The target was a MaoC-like domain-containing protein from Gammaproteobacteria.

Target sequence: MAPNKPRLEQAVTLSQQDFDRFAEISGDHNPIHVDPQYASVTRFGATVSHGMLLFSHLRALIARSWPGATLSMQELMFPAPAYADEALTVIVEARQPDDLFTTRVVKADGSVCLEGRARIHIAEENTP

Starting minibinder: ENKWIEFEFEGDFIYVSIGNNRIKIPKKLPPKEIYAKILKFFKENKVKVYDFSDDGPLFLSDI

Predicted structure:
């Protein structure tokens, strides 16, 4: 296999504790994220992640994988919810032009929890 | 169908766009204030991402 395009992939599983911690950091305590009893009677049936928590994991993967990189633009859409204790995969793939990447968070069944494009400026020493 | 949200990170500012509307938020603000401004922006524009909830904009209000 020829790795001629940068691709990052990381498995992530979020817990209810992760949701609760993000609510405290962000100030967003919407009960759909932090109250399992409330969430259980919604169409979701259980608590769901903040969309920005998913985005935070995407940003962390970029920063960890490409030290010194800057993110200048990010388009986001959140097509499907992410539940606590689900196996998620964060994916960043190079596109054209060379500083444009597709970014996704997907479930094991292929459902997309986060999608969009990012413009990432990778430091010269890390350029693949 | 969902609406796209665009974030731009330039200089000391975060820019958030939905359709033709755009706000500018200083990066130095505390995270809670940044999130509050984004949430207010979503409410003011009545832009909803309804793919998760019939009760209102789920993950936009969750920022």
């Amino acid at each position: 296999m020829a790795p001629n395009k940068p691709r990052l992939e990381q498995a992530v599983t979020l817990s209810q504790q992760d949701f609760d911690r993000f609510a405290e950091i962000s100030g967003d305590h919407n009960p759909i994220h932090v109250d399992p009893q409330y969430a259980s009677v919604t169409r979701f049936g259980a608590t769901v992640s903040h969309g920005m928590l998913l985005f935070s994991h995407l940003r962390a993967l970029i920063a960890r994988s490409w030290p010194g990189a800057t993110l200048s633009m990010q388009e986001l859409m959140f097509p499907a919810p992410a539940y606590a204790d689900e196996a998620l995969t964060v994916i960043v793939e190079a596109r054209q032009p060379d500083d444009l990447f597709t970014t996704r968070v997907v479930k094991a069944d292929g459902s997309v929890c986060l999608e969009g494009r990012a413009r990432i400026h990778i430091a010269e020493e890390n350029t693949p | 169908e969902n609406k796209w949200i665009e974030f731009e990170f330039e200089g000391d500012f975060i820019y958030v766009s939905i359709g033709n509307n755009r706000i500018k938020i200083p990066k130095k603000l505390p995270p809670k204030e940044i999130y509050a401004k984004i949430l207010k922006f979503f409410k003011e524009n009545k832009v909803k991402v309804y793919d998760f909830s019939d009760d209102g904009p789920l993950f936009l209000s969750d920022i």

All structures and binding changes described here were computed predictions, not measurements.

## Variant 1: position 61

The first replacement, p.Ser61Phe, changed a binder loop residue with no consistent target contact. The modelled interaction stayed about the same, so the starting sequence remained the working design. Phe61 found no lasting partner either, which probably left its ring little to contribute.

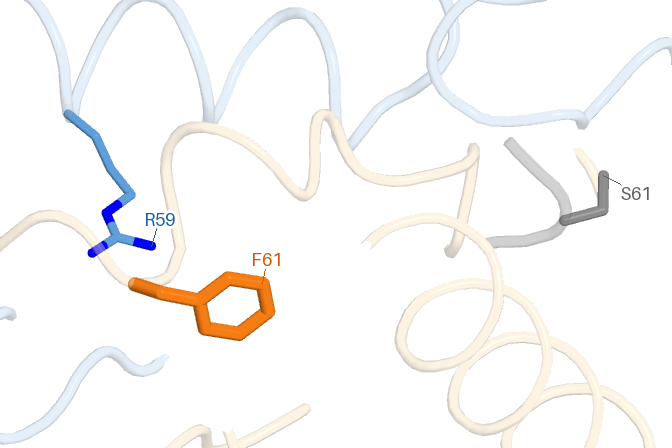
The p.Ser61Phe site with target Arg59, the old binder overlaid on the new pose (old side chain gray, new orange, target residues blue). Only one of the repeated predictions is pictured each time, with dashes for its possible hydrogen bonds; the text counts only contacts that most of the models share.

## Variant 2: positions 7 and 9

Both p.Phe7Tyr and p.Phe9Val lay in the binder's first strand. Phe7 rested against target Met52 and Leu76, and Phe9 against target Phe55, Leu71 and Ser72. Their backbones hydrogen-bonded to those of target Gln74 and Ser72, respectively.

The pair was predicted to destabilize the complex and was dropped. Neither new residue could be placed reliably. An added hydroxyl and a smaller side chain could each suit this greasy surface poorly.

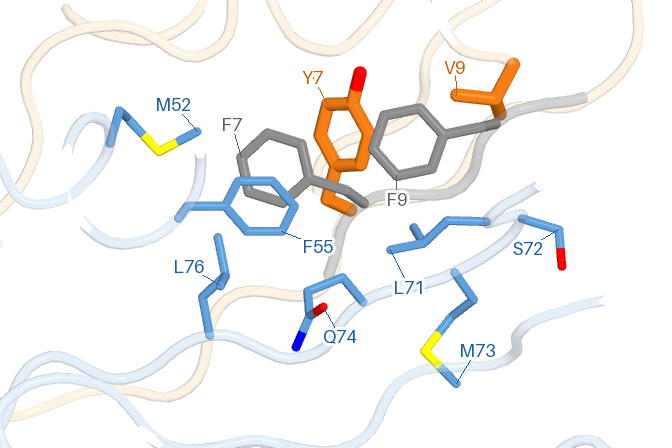
Replacements p.Phe7Tyr and p.Phe9Val with target Met52, Phe55, Leu71 and Leu76.

## Variant 3: positions 9 and 59

Here p.Phe9Leu exchanged the ring beside target Phe55 and Leu71, while p.Phe59Ser altered a loop residue without a regular target partner. The modelled interaction got weaker, and neither was kept. The pose was uncertain. Leucine may have filled the ring's space poorly, though Ser59 could also have contributed.

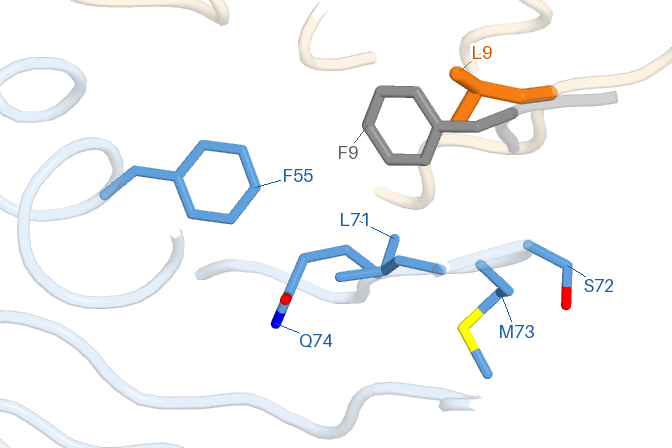
The p.Phe9Leu site with target Phe55 and Leu71 through Gln74.

## Variant 4: positions 7 and 9

With p.Phe7Trp and p.Phe9Tyr, both rings facing target Met52, Phe55, Leu71 and Leu76 grew. A large destabilization was predicted, and the working design stood. No dependable pose emerged, but aromatic character alone seemed insufficient, perhaps because size and polarity also mattered.

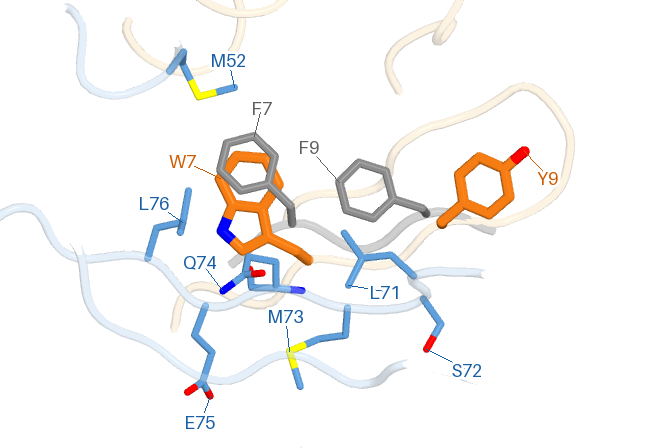
Replacements p.Phe7Trp and p.Phe9Tyr overlaid on the earlier pose, with target Met52 and Leu71 through Leu76.

## Variant 5: positions 9 and 52

Next, p.Phe9Arg put a charge where the ring had met target Phe55 and Leu71, and p.Phe52Tyr changed a binder loop residue lacking persistent contacts. The variant was set aside after the modelled interaction weakened. Its geometry was unresolved, although arginine would plausibly be costly to bury among nonpolar groups.

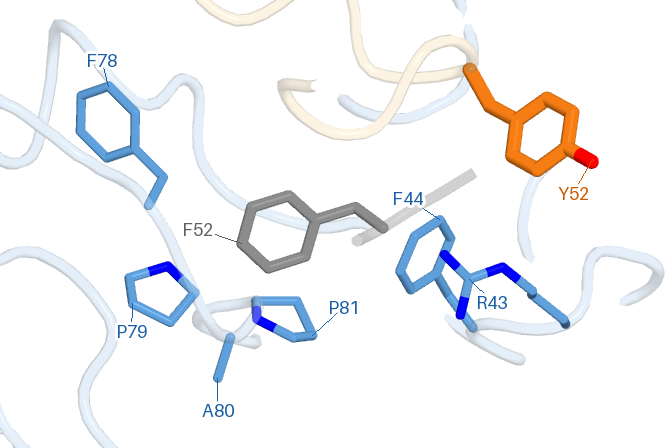
The p.Phe52Tyr site overlaid on the earlier pose, with target Arg43, Phe44 and Phe78 through Pro81.

## Variant 6: position 35

In the binder's helix, p.Tyr35Phe removed the hydroxyl from a ring touching target Phe22, Ser26 and Met52. This was predicted to stabilize the complex, and the variant became the working design.

Phe35 kept the same neighbours, but the binder shifted. Its Phe7 reached target Phe55 and its Leu39 reached target Asp28, while its Lys32 eased away from target Ser26. The benefit may have come from this reseating more than from the ring's own contacts.

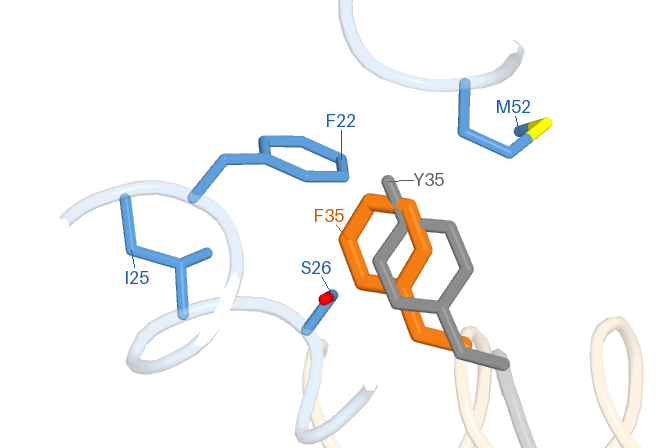
Replacement p.Tyr35Phe among target Phe22, Ile25, Ser26 and Met52.

## Variant 7: positions 50 and 59

Two loop replacements followed, p.Tyr50Gly and p.Phe59Tyr. Tyr50 had leaned on target Phe44, whereas Phe59 had no settled contact. The modelled interaction got stronger, and both were carried forward.

Gly50 formed backbone hydrogen bonds with the target at Phe78 and Pro79, and binder Val49 settled against target Phe44, Ala80 and Pro81. Flexible, side-chain-free glycine probably let the backbones approach. Tyr59 stayed unengaged, but its effect was not isolated.

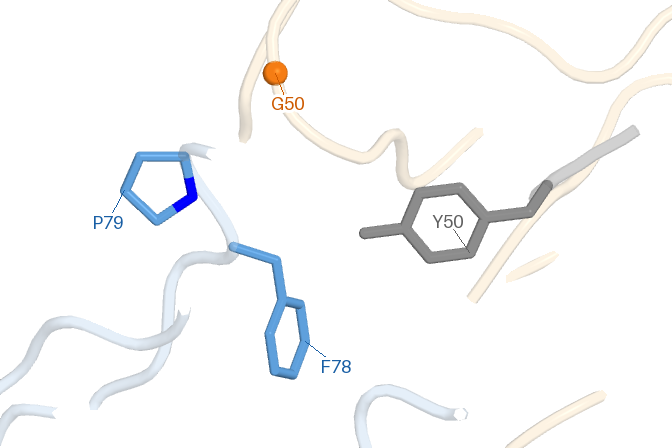
The p.Tyr50Gly site with target Phe78 and Pro79, the old binder overlaid on the new pose.

## Variant 8: positions 32 and 48

This variant combined p.Lys32Glu and p.Lys48Gln. Helical Lys32 hydrogen-bonded to the target's Glu24 backbone and lay along its Ile25 to Gly27, while loop residue Lys48 grazed target Phe78. The pair was predicted to destabilize the complex and was discarded.

Glu32 only brushed target Ile25 and Ser26, and Gln48 remained marginal. Binder contacts with target Phe44 and Asn30 also disappeared. Glutamate cannot donate a hydrogen bond to a backbone carbonyl as lysine can, a likely part of the cost.

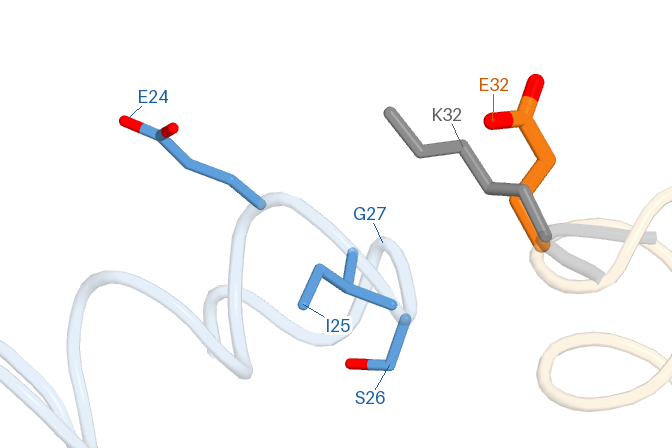
Replacement p.Lys32Glu beside target Glu24 through Gly27.

## Variant 9: positions 4 and 55

The loop replacements p.Trp4Tyr and p.Asp55Pro came together. Trp4 covered target Glu75, Leu76, Met77, Glu115 and Gly116, while Asp55 had no stable partner. The modelled interaction weakened, leaving the working design unchanged.

Tyr4 kept most of that packing and hydrogen-bonded to target Glu115, and Pro55 stayed unengaged. Elsewhere, binder Ile5 lost target Phe78 and binder Val49 lost target Ala80 and Pro81. Either the smaller ring or a proline-stiffened loop could have been responsible.

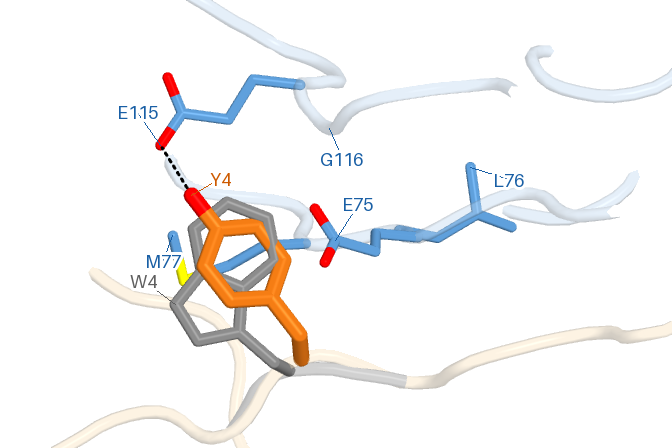
Replacement p.Trp4Tyr with target Glu75 through Met77, Glu115 and Gly116.

## Variant 10: positions 5 and 39

Here p.Ile5Trp accompanied p.Leu39Asn. Strand residue Ile5 touched target Phe78 and paired with the backbone of target Leu76, and helical Leu39 met target Asp28. The complex was predicted to be much less stable, so neither was retained.

Trp5 kept the backbone bond but lost the packing, and Asn39 hardly reached its neighbour. The binder shifted, pulling its Val49 off target Phe44 and Ala80. Excess bulk on the strand, lost helix packing, or both may explain this.

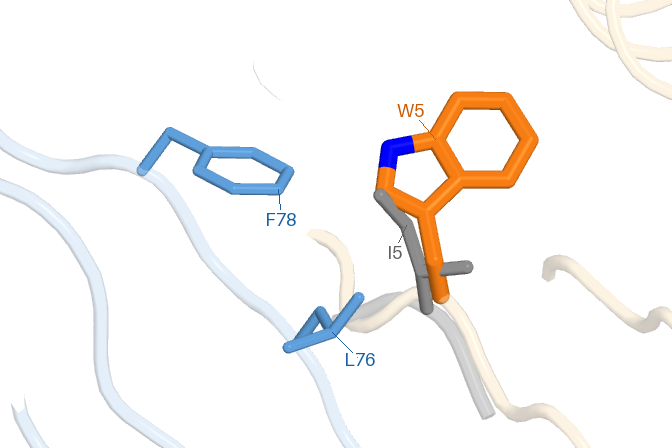
Replacement p.Ile5Trp beside target Leu76 and Phe78.

## Variant 11: positions 6 and 31

The next pair was p.Glu6Lys and p.Pro31Ile. Strand residue Glu6 lay against target Met73, near the like charge of target Glu75, and helical Pro31 had no lasting contact. The modelled interaction strengthened, and both entered the working design.

Lys6 contacted target Met73 and Glu75, Ile31 skimmed target Ile25, and binder Ile5 gained packing against target Leu76. Turning repulsion into attraction was a plausible reason, though removing proline from the helix may also have helped.

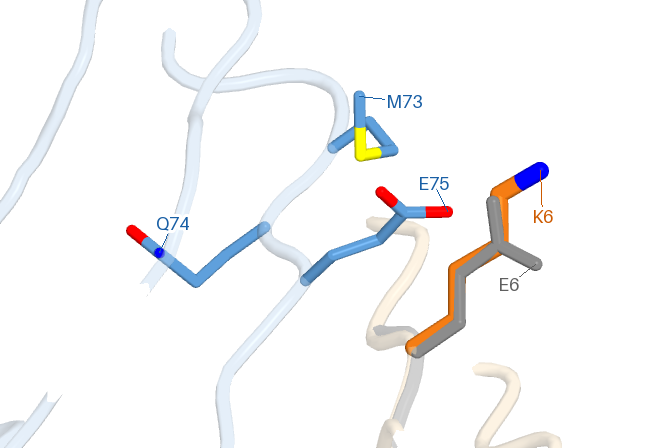
Replacement p.Glu6Lys with target Met73, Gln74 and Glu75.

## Variant 12: position 51

On its own, p.Asp51Gly removed a loop side chain with no regular target contact. Predicted stability hardly moved, and it was not adopted. Gly51 remained unengaged, while a shifted pose brought binder Val49 to target Phe78 and binder Phe52 to target Arg43, without evident benefit.

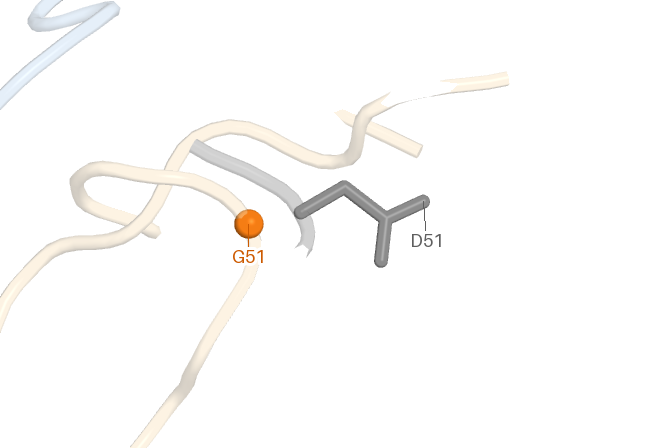
The p.Asp51Gly site, with no target residue near enough to draw.

## Variant 13: positions 3 and 56

In the loops, p.Lys3Ile was paired with p.Gly56Trp. Lys3 lightly touched target Leu76 and Met77, and Gly56's backbone hydrogen-bonded to target Arg43. A weaker modelled interaction ruled the pair out.

Ile3 stayed peripheral and Trp56 lost the bond. Binder Ile5 also lost packing against target Leu76, as did binder Ile38 and Phe42 against target Met52. A bulky ring may have distorted the loop, but the replacements were not separated.

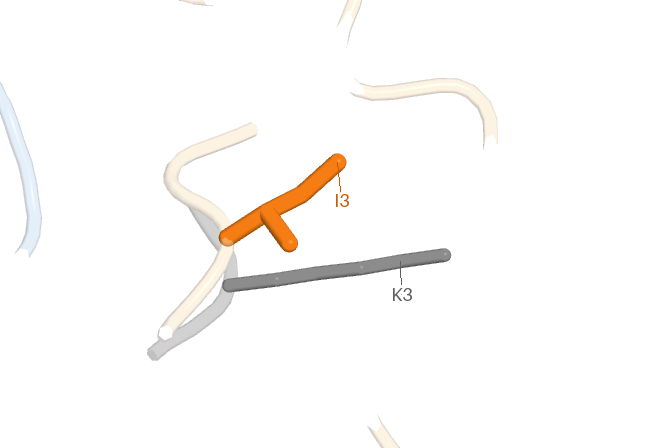
The p.Lys3Ile site, with no target residue within drawing range.

## Variant 14: positions 35 and 49

Here p.Phe35Tyr restored the hydroxyl near target Phe22, Ser26 and Met52, and p.Val49Ser changed the loop residue touching target Phe44, Ala80 and Pro81. The modelled interaction was essentially unchanged, and the working design stayed.

Tyr35 kept its neighbours and Ser49 disengaged. Binder Phe9 lost target Arg59, and binder Ile38 lost target Met52. The contacts did not explain why this was tolerated.

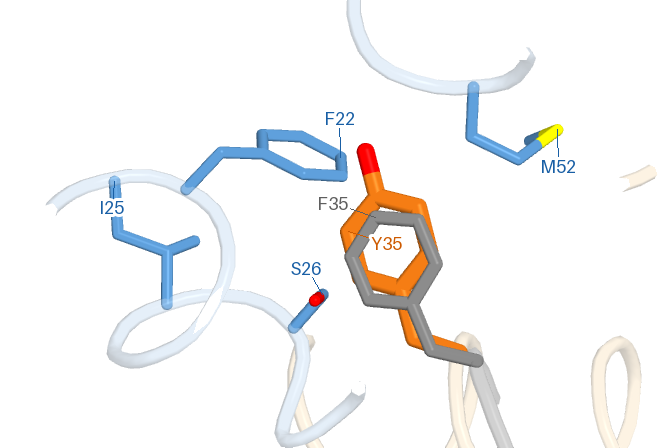
Replacement p.Phe35Tyr among target Phe22, Ile25, Ser26 and Met52.

## Variant 15: positions 52 and 55

Two more loop replacements were p.Phe52Tyr and p.Asp55Glu. Binder Phe52 now touched target Pro81, while Asp55 had no fixed partner. They were predicted neither to stabilize nor to destabilize the complex appreciably, and were left behind. Tyr52 lost its contact and Glu55 merely grazed target Arg43 and Phe44, suggesting that both positions were peripheral.

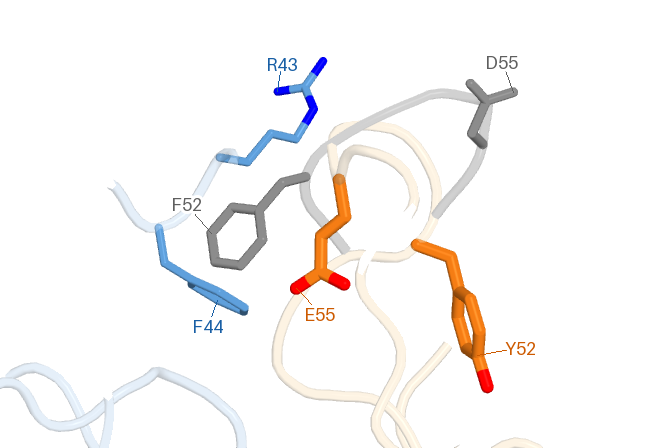
Replacements p.Phe52Tyr and p.Asp55Glu with target Arg43 and Phe44, the old binder overlaid on the new pose.

## Variant 16: position 5

With p.Ile5Arg, a charge replaced the strand side chain nestled against target Leu76 and Phe78. The modelled interaction became far weaker, so isoleucine stayed.

Arg5 retained the backbone bond and touched target Phe78, but lost packing against target Leu76. The pose shifted, separating binder Phe7, Phe9 and Ile38 from target Phe55, Arg59 and Met52, respectively. New contacts from binder Glu8 and Ile63 did not compensate. As with tryptophan, a large side chain apparently fitted this nonpolar site badly.

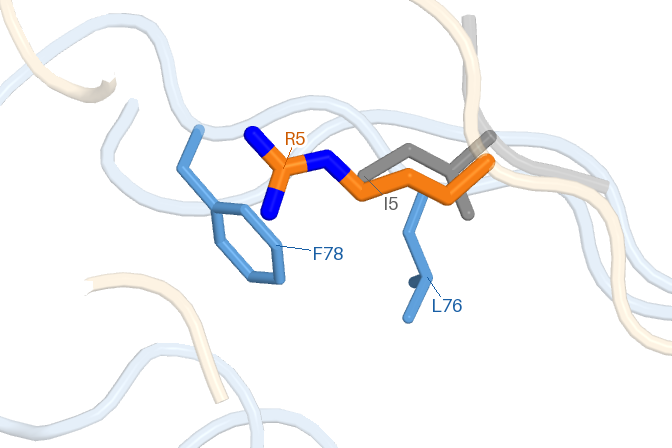
Replacement p.Ile5Arg beside target Leu76 and Phe78.

## Variant 17: position 56

Replacement p.Gly56Pro constrained the loop backbone that hydrogen-bonded to target Arg43. Predicted stability held level, and glycine was retained. Pro56 lost the bond and binder Ile38 left target Met52, but binder Phe52 gained target Arg43 and Phe44, possibly offsetting those losses.

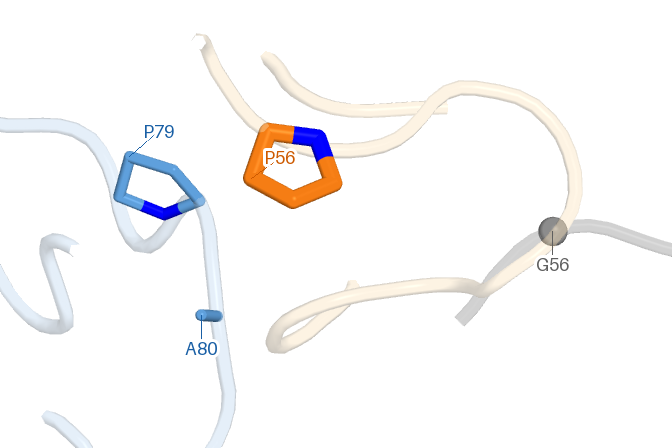
The p.Gly56Pro site with target Pro79 and Ala80, the old binder overlaid on the new pose.

## Variant 18: position 35

In the helix, p.Phe35His placed a more polar ring where phenylalanine met target Phe22, Ser26 and Met52. The modelled interaction was about as strong as before, and Phe35 stayed. His35 kept those neighbours in a shifted pose, where binder Val49 gained target Phe78 and binder Phe9 lost target Arg59. The site seemed to accept several kinds of ring.

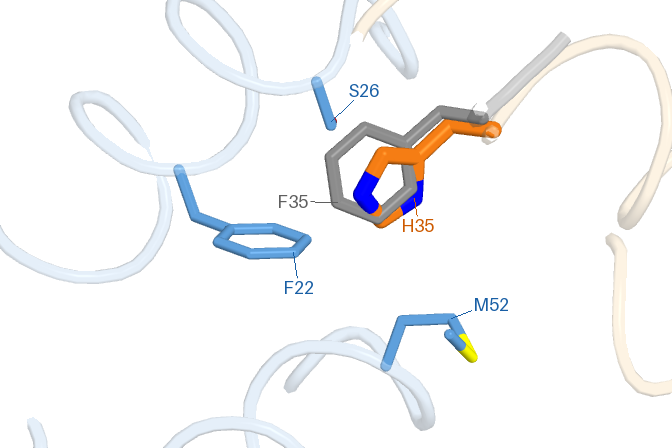
Replacement p.Phe35His among target Phe22, Ser26 and Met52.

## What the predictions favored

The best design was variant 11, carrying p.Glu6Lys, p.Pro31Ile, p.Tyr35Phe, p.Tyr50Gly and p.Phe59Tyr. Its modelled interaction was far stronger than the starting design's, and its interface was predicted with confidence.

Final sequence: ENKWIKFEFEGDFIYVSIGNNRIKIPKKLPIKEIFAKILKFFKENKVKVGDFSDDGPLYLSDI

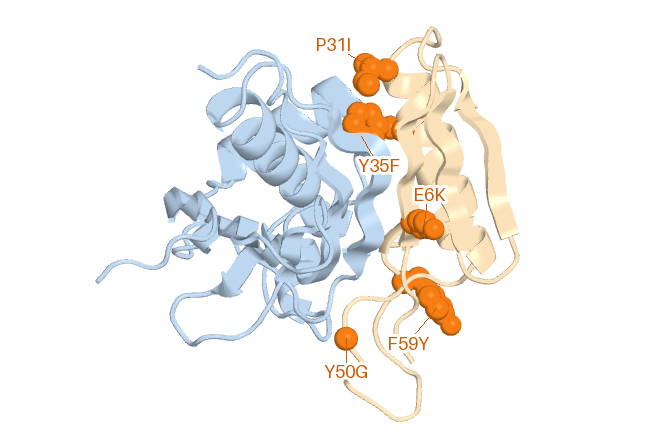
The final complex, with the target pale blue, the binder pale orange and side chains that differ from the start as orange spheres.

The predictions favored a binder strand paired with the target backbone from Ser72 to Leu76, bearing compact, nonpolar Ile5 and the plain rings of Phe7 and Phe9. Paired replacements also pointed to a broad Trp4, a positive Lys6 beside target Glu75, a hydrogen-bond donor at Lys32, and Gly50 for approaching target Phe78. Binder position 35 accepted several rings, with phenylalanine ahead of tyrosine when compared alone, and binder loop positions 51 and 61 tolerated the changes tried.

The clearest thing to avoid was arginine at binder position 5. Combined replacements also argued against tryptophan there, against changing the size or polarity of Phe7 and Phe9, and against acidic residues at binder positions 6 and 32.